# Reading a minibinder interface with 3,4-dihydroxy-2-butanone 4-phosphate synthase

The target, from Shewanella frigidimarina: MNQLSLLAEFGEPITRVENALAALREGRGVLLLDDEDRENEGDIIYSVEHLTTAQMALMIRECSGIVCLCLTDEHANKLQLPPMVINNNSANQTAFTISIEAKHGVTTGVSAQDRVTTIKTAANRDAKASDLAHPGHVFPLRARAGGVMSRRGHTEGTVDLMQMAGLMPAGVLCELANEDGSMAKTPEIIAFGLKHNMPVLTIEDMVMYRNQYDLKLA

The starting minibinder, 93 residues long: DENSDDELTEEEMVERMFRHMKENFSRRNKELALLLMQNFLETGQVSPILFFLQGTGLARTARVAAKLSQEEQRRIFQAAYDKLKADVDAEDQ

In silico complex, binder last:
């Protein structure tokens, strides 16, 4: 059974995006799947603006263990977050910066509360590079300009979703995993979304949505 | 006896890192591991890769590697990088 047929129960592509935006505005999480020929994974995504310790705890329990903070390139520059390497030759060229920890208000940086403190410290519009230490337990990702229209990644999808929802353009993500440690695929992602009242959508849905939305604004 | 892992050879550390990452990491986390090893190889700053290993199921390897000279660390992380990169590239074939 392919991704498209399994997702039909969540409505048409435009409806799935609209439901995700509504959920994010309410402070709920969403599940974003990328293309089957890319990572073929679903990430839990929360807005930084509404992020709670309970949401981070769920993410730590249910996902692959590496919590990423998606930022605009402009905000990452403000925080002086260099790329992790000069020449990123990985297949997906995911734009990891050096990792971060809040200098203040955390203990080891590992707990859900500490990771939320780090995330909110970094994403605050008044944040300064001097508010952060390196290394840390949160991994910033730089969203490419143009969003999902430029790069069909979860990073770009996260920032696009926040901007379209009218929220601070920063979100957290982590890959949903199964209890046995394998990566969750579409059937498991759908089941998780139903259980936790999280809409499910794809990068393809977002591209279709932006095509219609961007044309209306032109 | 309590710290028997503290006597890991360089070859054993490389194999532990490679096997663990190959078998247990998502593709994204394999790519992150490659970037962290490359960062060390480029900058000489070992703490980011050691910090990562400690938090991802390779704490014993990180502890032993932390005691090594930078030259020894470079050999181990270059070897682990090469093995994991080859494995990841083969997945894309």
């Amino acid at each position: 059974m392919n991704q498209l047929s399994l997702l039909a129960e969540f409505g048409e592509p435009i409806t799935r995006v609209e439901n995700a935006l509504a959920a994010l505005r309410e402070g709920r999480g969403v599940l974003l799947l990328d293309d089957e020929d890319r990572e073929n994974e679903g990430d839990i995504i929360y807005s930084v603006e509404h992020l709670t310790t309970a949401q981070m705890a769920l993410m730590i329990r249910e996902c692959s263990g590496i919590v990423c903070l998606c930022l605009t390139d402009e905000h990452a520059n403000k925080l002086q977050l260099p790329p992790m390497v000069i020449n990123n030759n990985s297949a997906n060229q995911t734009a990891f910066t050096i990792s971060i920890e809040a200098k203040h208000g955390v203990t080891t940086g590992v707990s859900a509360q500490d990771r939320v403190t780090t995330i909110k410290t970094a994403a605050n519009r008044d944040a300064k590079a001097s508010d952060l230490a390196h290394p840390g337990h949160v991994f910033p990702l730089r969203a490419r300009a143009g969003g999902v229209m430029s790069r069909r990644g979860h990073t770009e999808g996260t920032v696009d979703l926040m901007q379209m929802a009218g929220l601070m353009p920063a979100g957290v993500l982590c890959e949903l995993a199964n209890e046995d440690g394998s990566m969750a695929k579409t059937p498991e992602i759908i089941a998780f979304g139903l259980k936790h009242n999280m809409p499910v959508l794809t990068i393809e849905d977002m591209v279709m949505y932006r095509n219609q939305y961007d044309l209306k604004l032109a | 006896d309590e710290n028997s892992d503290d006597e890991l050879t360089e070859e054993e550390m490389v194999e532990r890192m490679f096997r663990h990452m190959k078998e247990n990491f998502s593709r994204r986390n394999k790519e992150l591991a490659l970037l962290l090893m490359q960062n060390f190889l480029e900058t000489g700053q070992v703490s980011p890769i050691l910090f990562f290993l400690q938090g991802t199921g390779l704490a014993r390897t990180a502890r032993v590697a932390a005691k090594l000279s930078q030259e020894e660390q470079r050999r181990i992380f270059q070897a682990a990088y090469d093995k994991l990169k080859a494995d990841v590239d083969a997945e894309d074939q």

The site consists mostly of target loops. Binder helix 2 places R28 among the target's acidic E39, D43 and E175, and lays L32, L35 and L36 across a hydrophobic surface that includes target M84, V85 and F96. Binder helix 3 meets target I66 and the stretch from P135 to H137.

All structures and changes in binding here are predictions, not measurements. Mutations are always in the binder, and each mutant is compared with the baseline, the best design so far.

## Helix 2 and its surroundings

Will the target be bound less tightly after N29L and N39H?

Prediction: No, slightly more tightly. Leucine keeps the contact N29 makes with target I66 and also reaches S64. H39 stays against target M84 but lacks the asparagine's hydrogen bond to its backbone, while binder E31 gains hydrogen bonds to target N92 and T94. A nonpolar neighbour may suit target I66, though neither mutation is tested alone. Both enter the baseline.

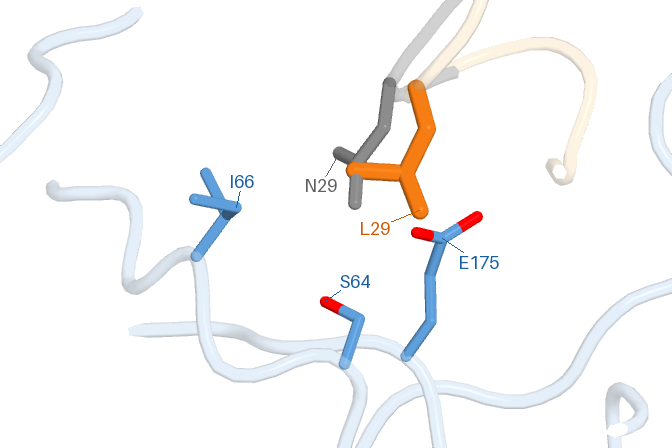
N29L beside target S64, I66 and E175, with the old side chain gray, the new one orange and target residues blue. Dashes in these pictures mark polar contacts in a single prediction; the discussion ignores those that don't recur across predictions.

How does the R28K, F51Y mutant stack up against the baseline on binding?

Prediction: Far behind it. R28 forms salt bridges with target E39 and D43 and a hydrogen bond with H154. Lysine pairs with target D43 and E175, but loses the E39 salt bridge and the H154 bond. Y51 touches target H137 and F139, as F51 does. Lysine's amine may be a poor substitute for arginine's broad guanidinium group, although the tyrosine hydroxyl could also carry a cost. Neither mutation is kept.

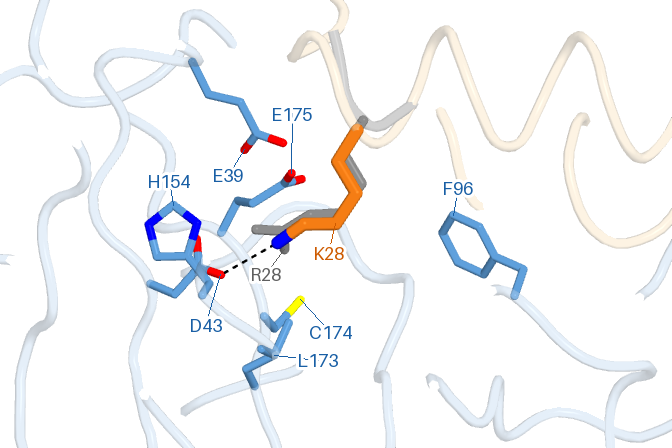
R28K among target E39, D43, F96, H154 and E175.

Does the L29R, H39N mutant lose affinity for the target?

Prediction: Yes, much affinity is lost. R29 still touches target S64 and I66 and adds a hydrogen bond to the S64 backbone, while N39 recovers its bond to the backbone of target M84. This mutant differs only at position 29 from the starting design, which trails just slightly, so arginine is the likely cause. Its charge and length may fit poorly beside target I66. The baseline stands.

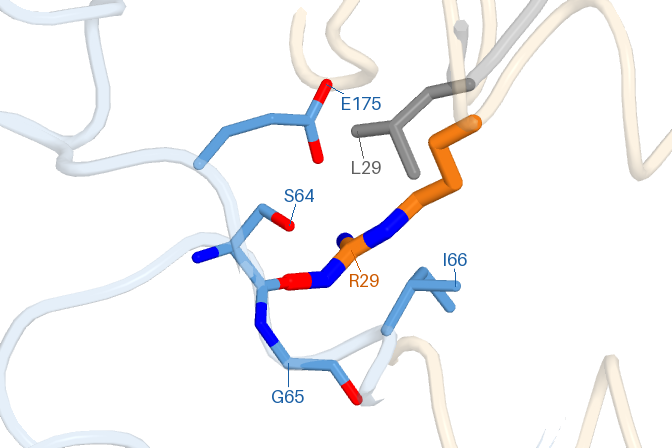
L29R near target S64, G65, I66 and E175.

Might the M17L, L35V mutant be expected to bind the target more poorly?

Prediction: Yes, poorer binding is expected. L35 rests against target V85, N88 and F96, whereas the shorter valine reaches M84 and V85. Losing the aromatic contact may matter, as may valine's lower preference for helices. Position 17, in helix 1, has no lasting target contact with either side chain, but could affect the binder's fold. Both mutations are dropped.

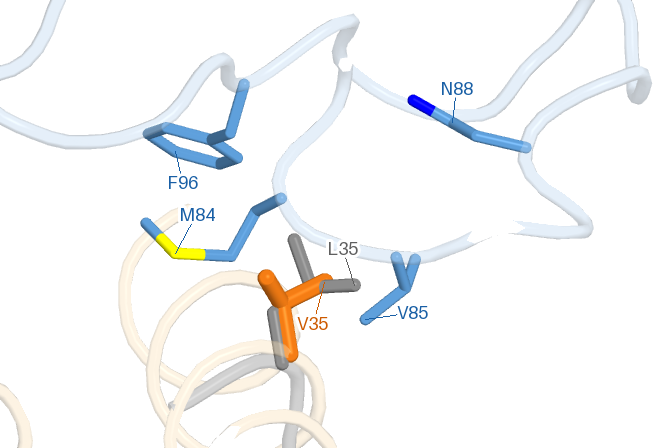
L35V beside target M84, V85, N88 and F96.

Will the target be bound less tightly after R28H and E42A?

Prediction: Yes, far less tightly. The mutant cannot be placed reliably on the target, so its contacts are unknown. In the baseline, E42 only grazes target V85, while R28 engages the acidic cluster. Histidine, shorter and mostly neutral, plausibly cannot replace those salt bridges. The baseline is unchanged.

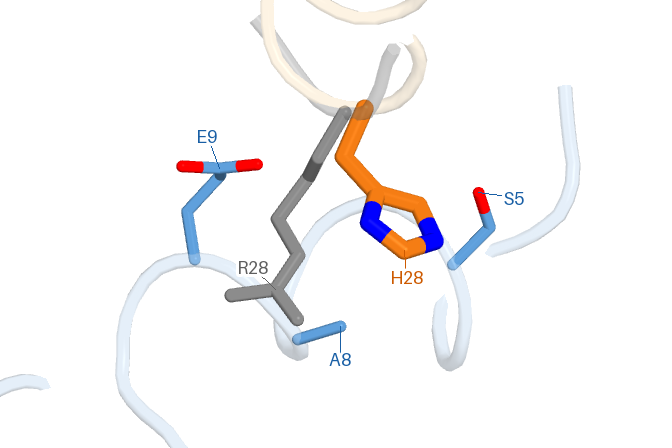
R28H, with the old binder laid onto the new pose, near target S5, A8 and E9.

## Helix 3 and the hydrophobic surface

How does the S47I, G55H mutant compare with the baseline on binding?

Prediction: Roughly level. Both positions lie in helix 3. S47 brushes target P135, and isoleucine finds no steady partner there. G55 just reaches target S64, while histidine skims S64, V110 and R115. Neither new side chain makes substantial contact, which fits the outcome, and neither is carried forward.

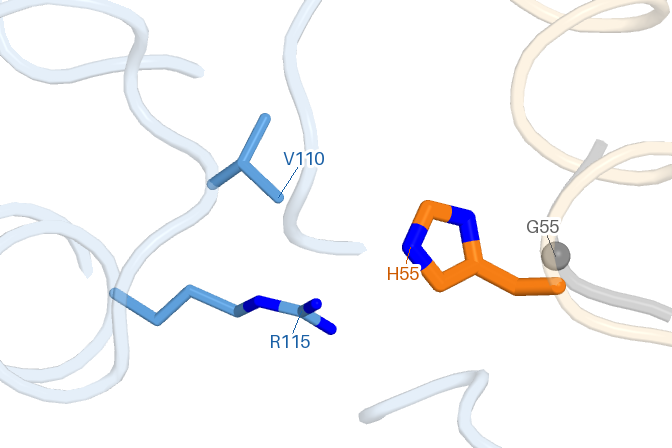
G55H near target V110 and R115.

Does the G55L, L68I mutant lose affinity for the target?

Prediction: No, it gains affinity. Where glycine offers no side chain, L55 settles against target I66, H137 and F139. Loop position 68 has no steady target contact before or after. Burying more nonpolar surface at 55 is the natural explanation, though an indirect contribution from I68 remains possible. This mutant becomes the baseline.

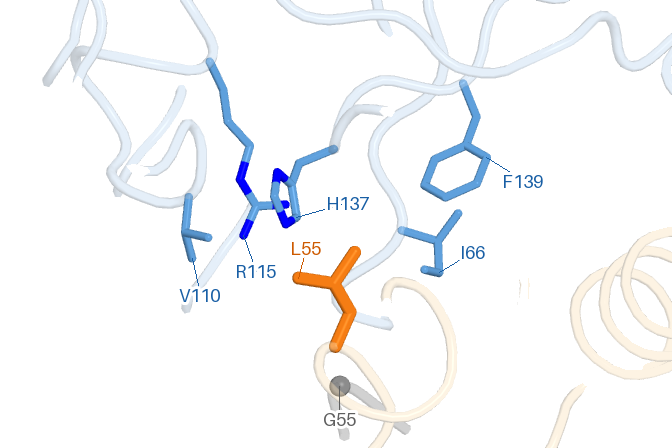
G55L among target I66, V110, R115, H137 and F139.

Might the L35W, F52Y mutant be expected to bind more poorly?

Prediction: Yes, far poorer binding is expected. In the baseline, L35 lies against target V85 and F96, and F52 against target I66. No trustworthy arrangement emerges for the mutant, so there are no new contacts to explain the loss. Tryptophan may be too bulky, or the tyrosine hydroxyl may be stranded in nonpolar surroundings. Neither is kept.

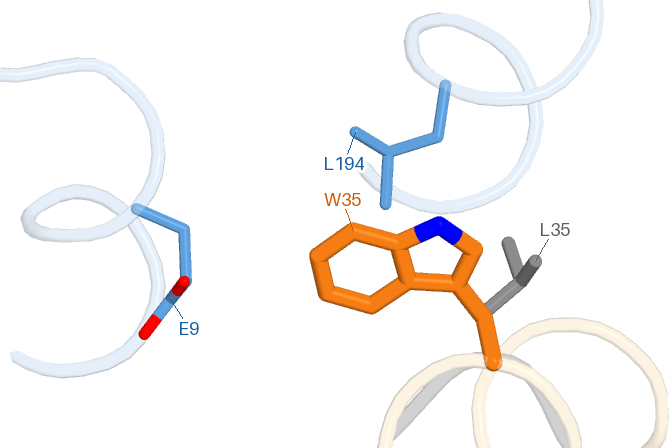
L35W, with the old binder laid onto the new pose, near target E9 and L194.

Will the target be bound less tightly after L29N and V64N?

Prediction: No, about equally tightly. N29 keeps the contact with target I66 and replaces leucine's packing against S64 with hydrogen bonds to that serine's side chain and backbone. Binder position 64, in helix 4, makes no steady contact either way. Hydrogen bonding apparently can stand in for packing at 29, a reason not to credit the earlier slight gain to leucine alone. The baseline retains L29 and V64.

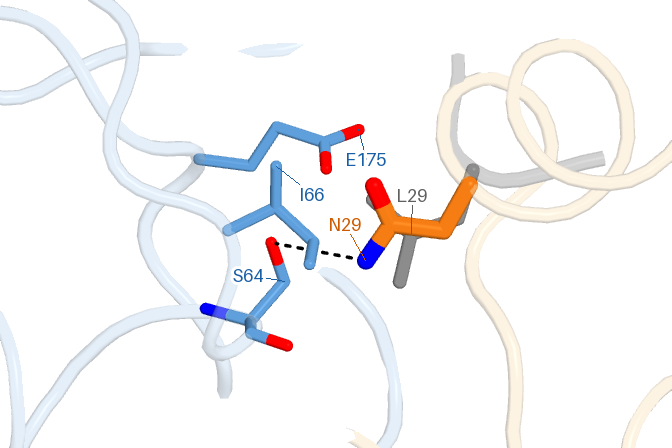
L29N beside target S64, I66 and E175.

How does the L55Y, A59S mutant stack up against the baseline on binding?

Prediction: Far behind it. Tyrosine keeps leucine's contact with target H137 but trades I66 and F139 for V110, suggesting that its long, rigid ring does not fit where leucine sits. Position 59, in helix 4, engages the target in neither form, though serine might unsettle that helix. Both mutations are set aside.

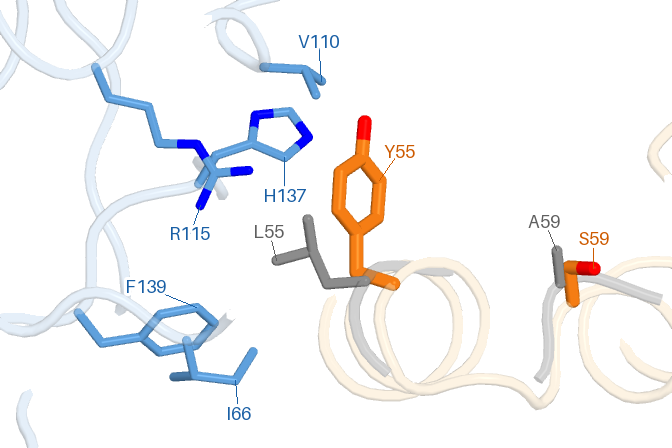
L55Y and A59S, with target I66, V110, R115, H137 and F139.

## The acidic cluster and the target's P135 loop

Does the S26K, F51I mutant lose affinity for the target?

Prediction: No, affinity is roughly preserved. Loop residue S26 hydrogen-bonds to target E175 and touches M183. Lysine keeps the M183 contact, reaches target E41 and forms a salt bridge with E39, while binder R28 loses its own bridge to that residue. I51 covers target P135, G136 and H137, as F51 does. The exchanges may simply balance, and the baseline stays.

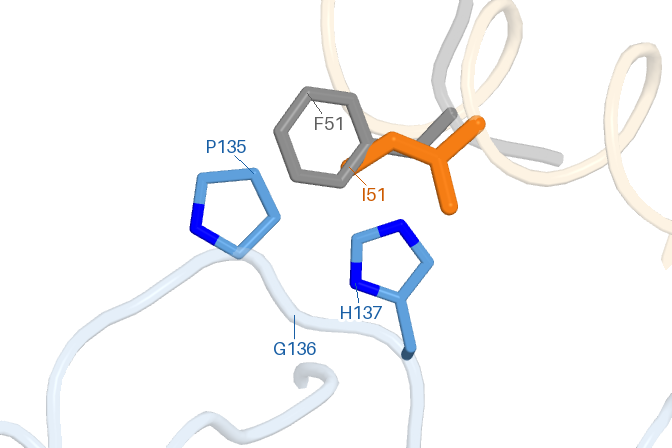
F51I against target P135, G136 and H137.

Might the R28N, E42T mutant be expected to bind the target more poorly?

Prediction: Yes, much poorer binding is expected. Where the mutant sits on the target is uncertain. Baseline E42 only brushes target V85 and I86, whereas R28 bonds to target E39, D43 and H154 and leans on F96 and E175. A short, neutral asparagine probably cannot span that network, although its effect is not separated from threonine's. Neither mutation is retained.

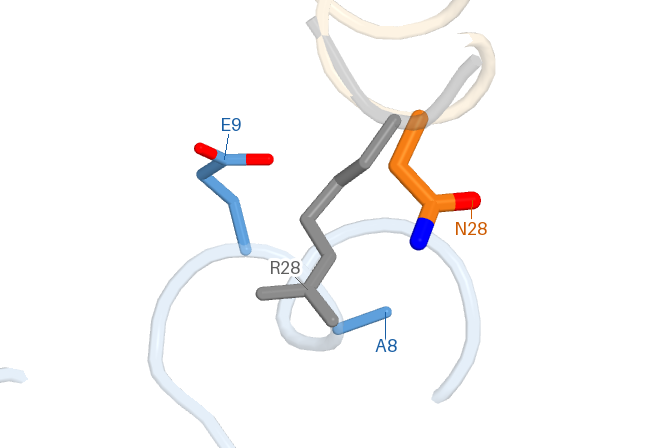
R28N, with the old binder laid onto the new pose, near target A8 and E9.

Will the target be bound less tightly after R28F and F52E?

Prediction: Yes, far less tightly. The modelled complex is too uncertain for its contacts to be read. In the baseline arrangement, F28 would put a nonpolar ring among the target's acidic groups, and E52 would put a charge where phenylalanine meets target I66. Either mismatch could account for the loss. The baseline holds.

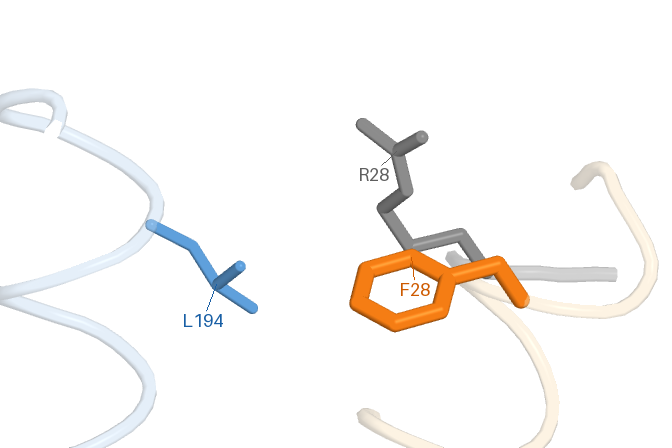
R28F, with the old binder laid onto the new pose, near target L194.

How does the E42Q, S47Q mutant compare with the baseline on binding?

Prediction: Ahead of it. The direct contacts explain little: Q42 grazes target V85, where E42 grazes both V85 and I86, and Q47 meets target P135 as serine does. Elsewhere, binder E31 no longer sits near the like charge of target E39, but loses hydrogen bonds to S90 and the Q93 backbone. Reduced repulsion may help, though neither mutation can be credited alone. Both are kept.

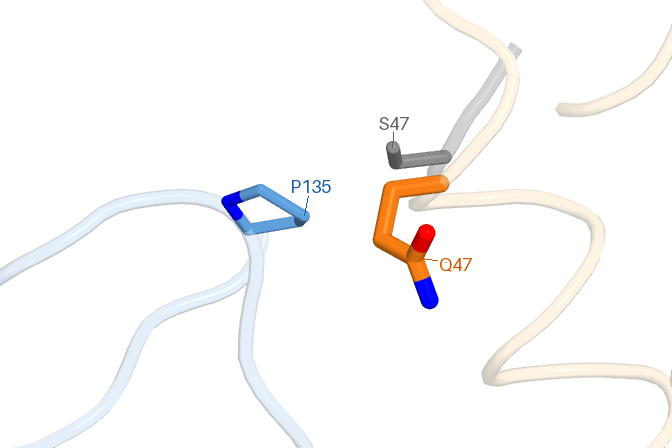
S47Q beside target P135.

## The whole interface

The best design carries N29L, N39H, E42Q, S47Q, G55L and L68I. It is predicted to bind far better than the start, with a confidently modelled interface.

Its sequence: DENSDDELTEEEMVERMFRHMKENFSRRLKELALLLMQHFLQTGQVQPILFFLQLTGLARTARVAAKISQEEQRRIFQAAYDKLKADVDAEDQ

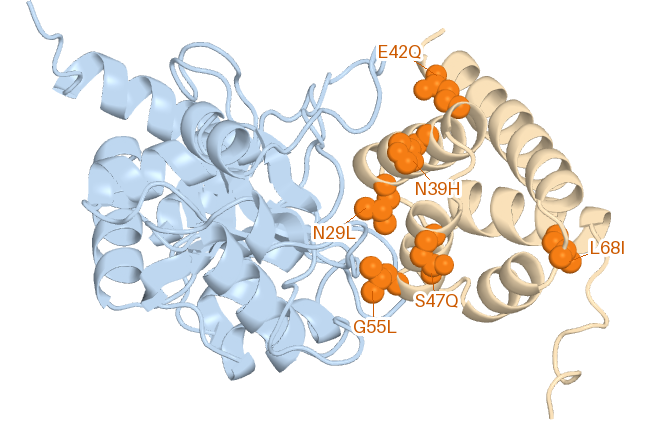
The final complex, with the target pale blue, the binder pale orange and side chains that differ from the start as orange spheres.

The predictions favor arginine at binder position 28, reaching target E39, D43, E175 and H154. Every mutant replacing it falls far behind, even with lysine, although each also carries a second mutation.

They also favor medium-sized hydrophobic side chains: L35 against target V85 and F96, and L55 against target I66, H137 and F139. Binder L32, L36 and F52 complete this nonpolar face. Position 29 appears to accept leucine or asparagine, and position 51 phenylalanine or isoleucine. At the edge, glutamines at 42 and 47 are favored as a pair.

The predictions argue against arginine at 29 and, less directly because the mutations come in pairs, against valine or tryptophan at 35, tyrosine at 51 or 55, and tyrosine or glutamate at 52.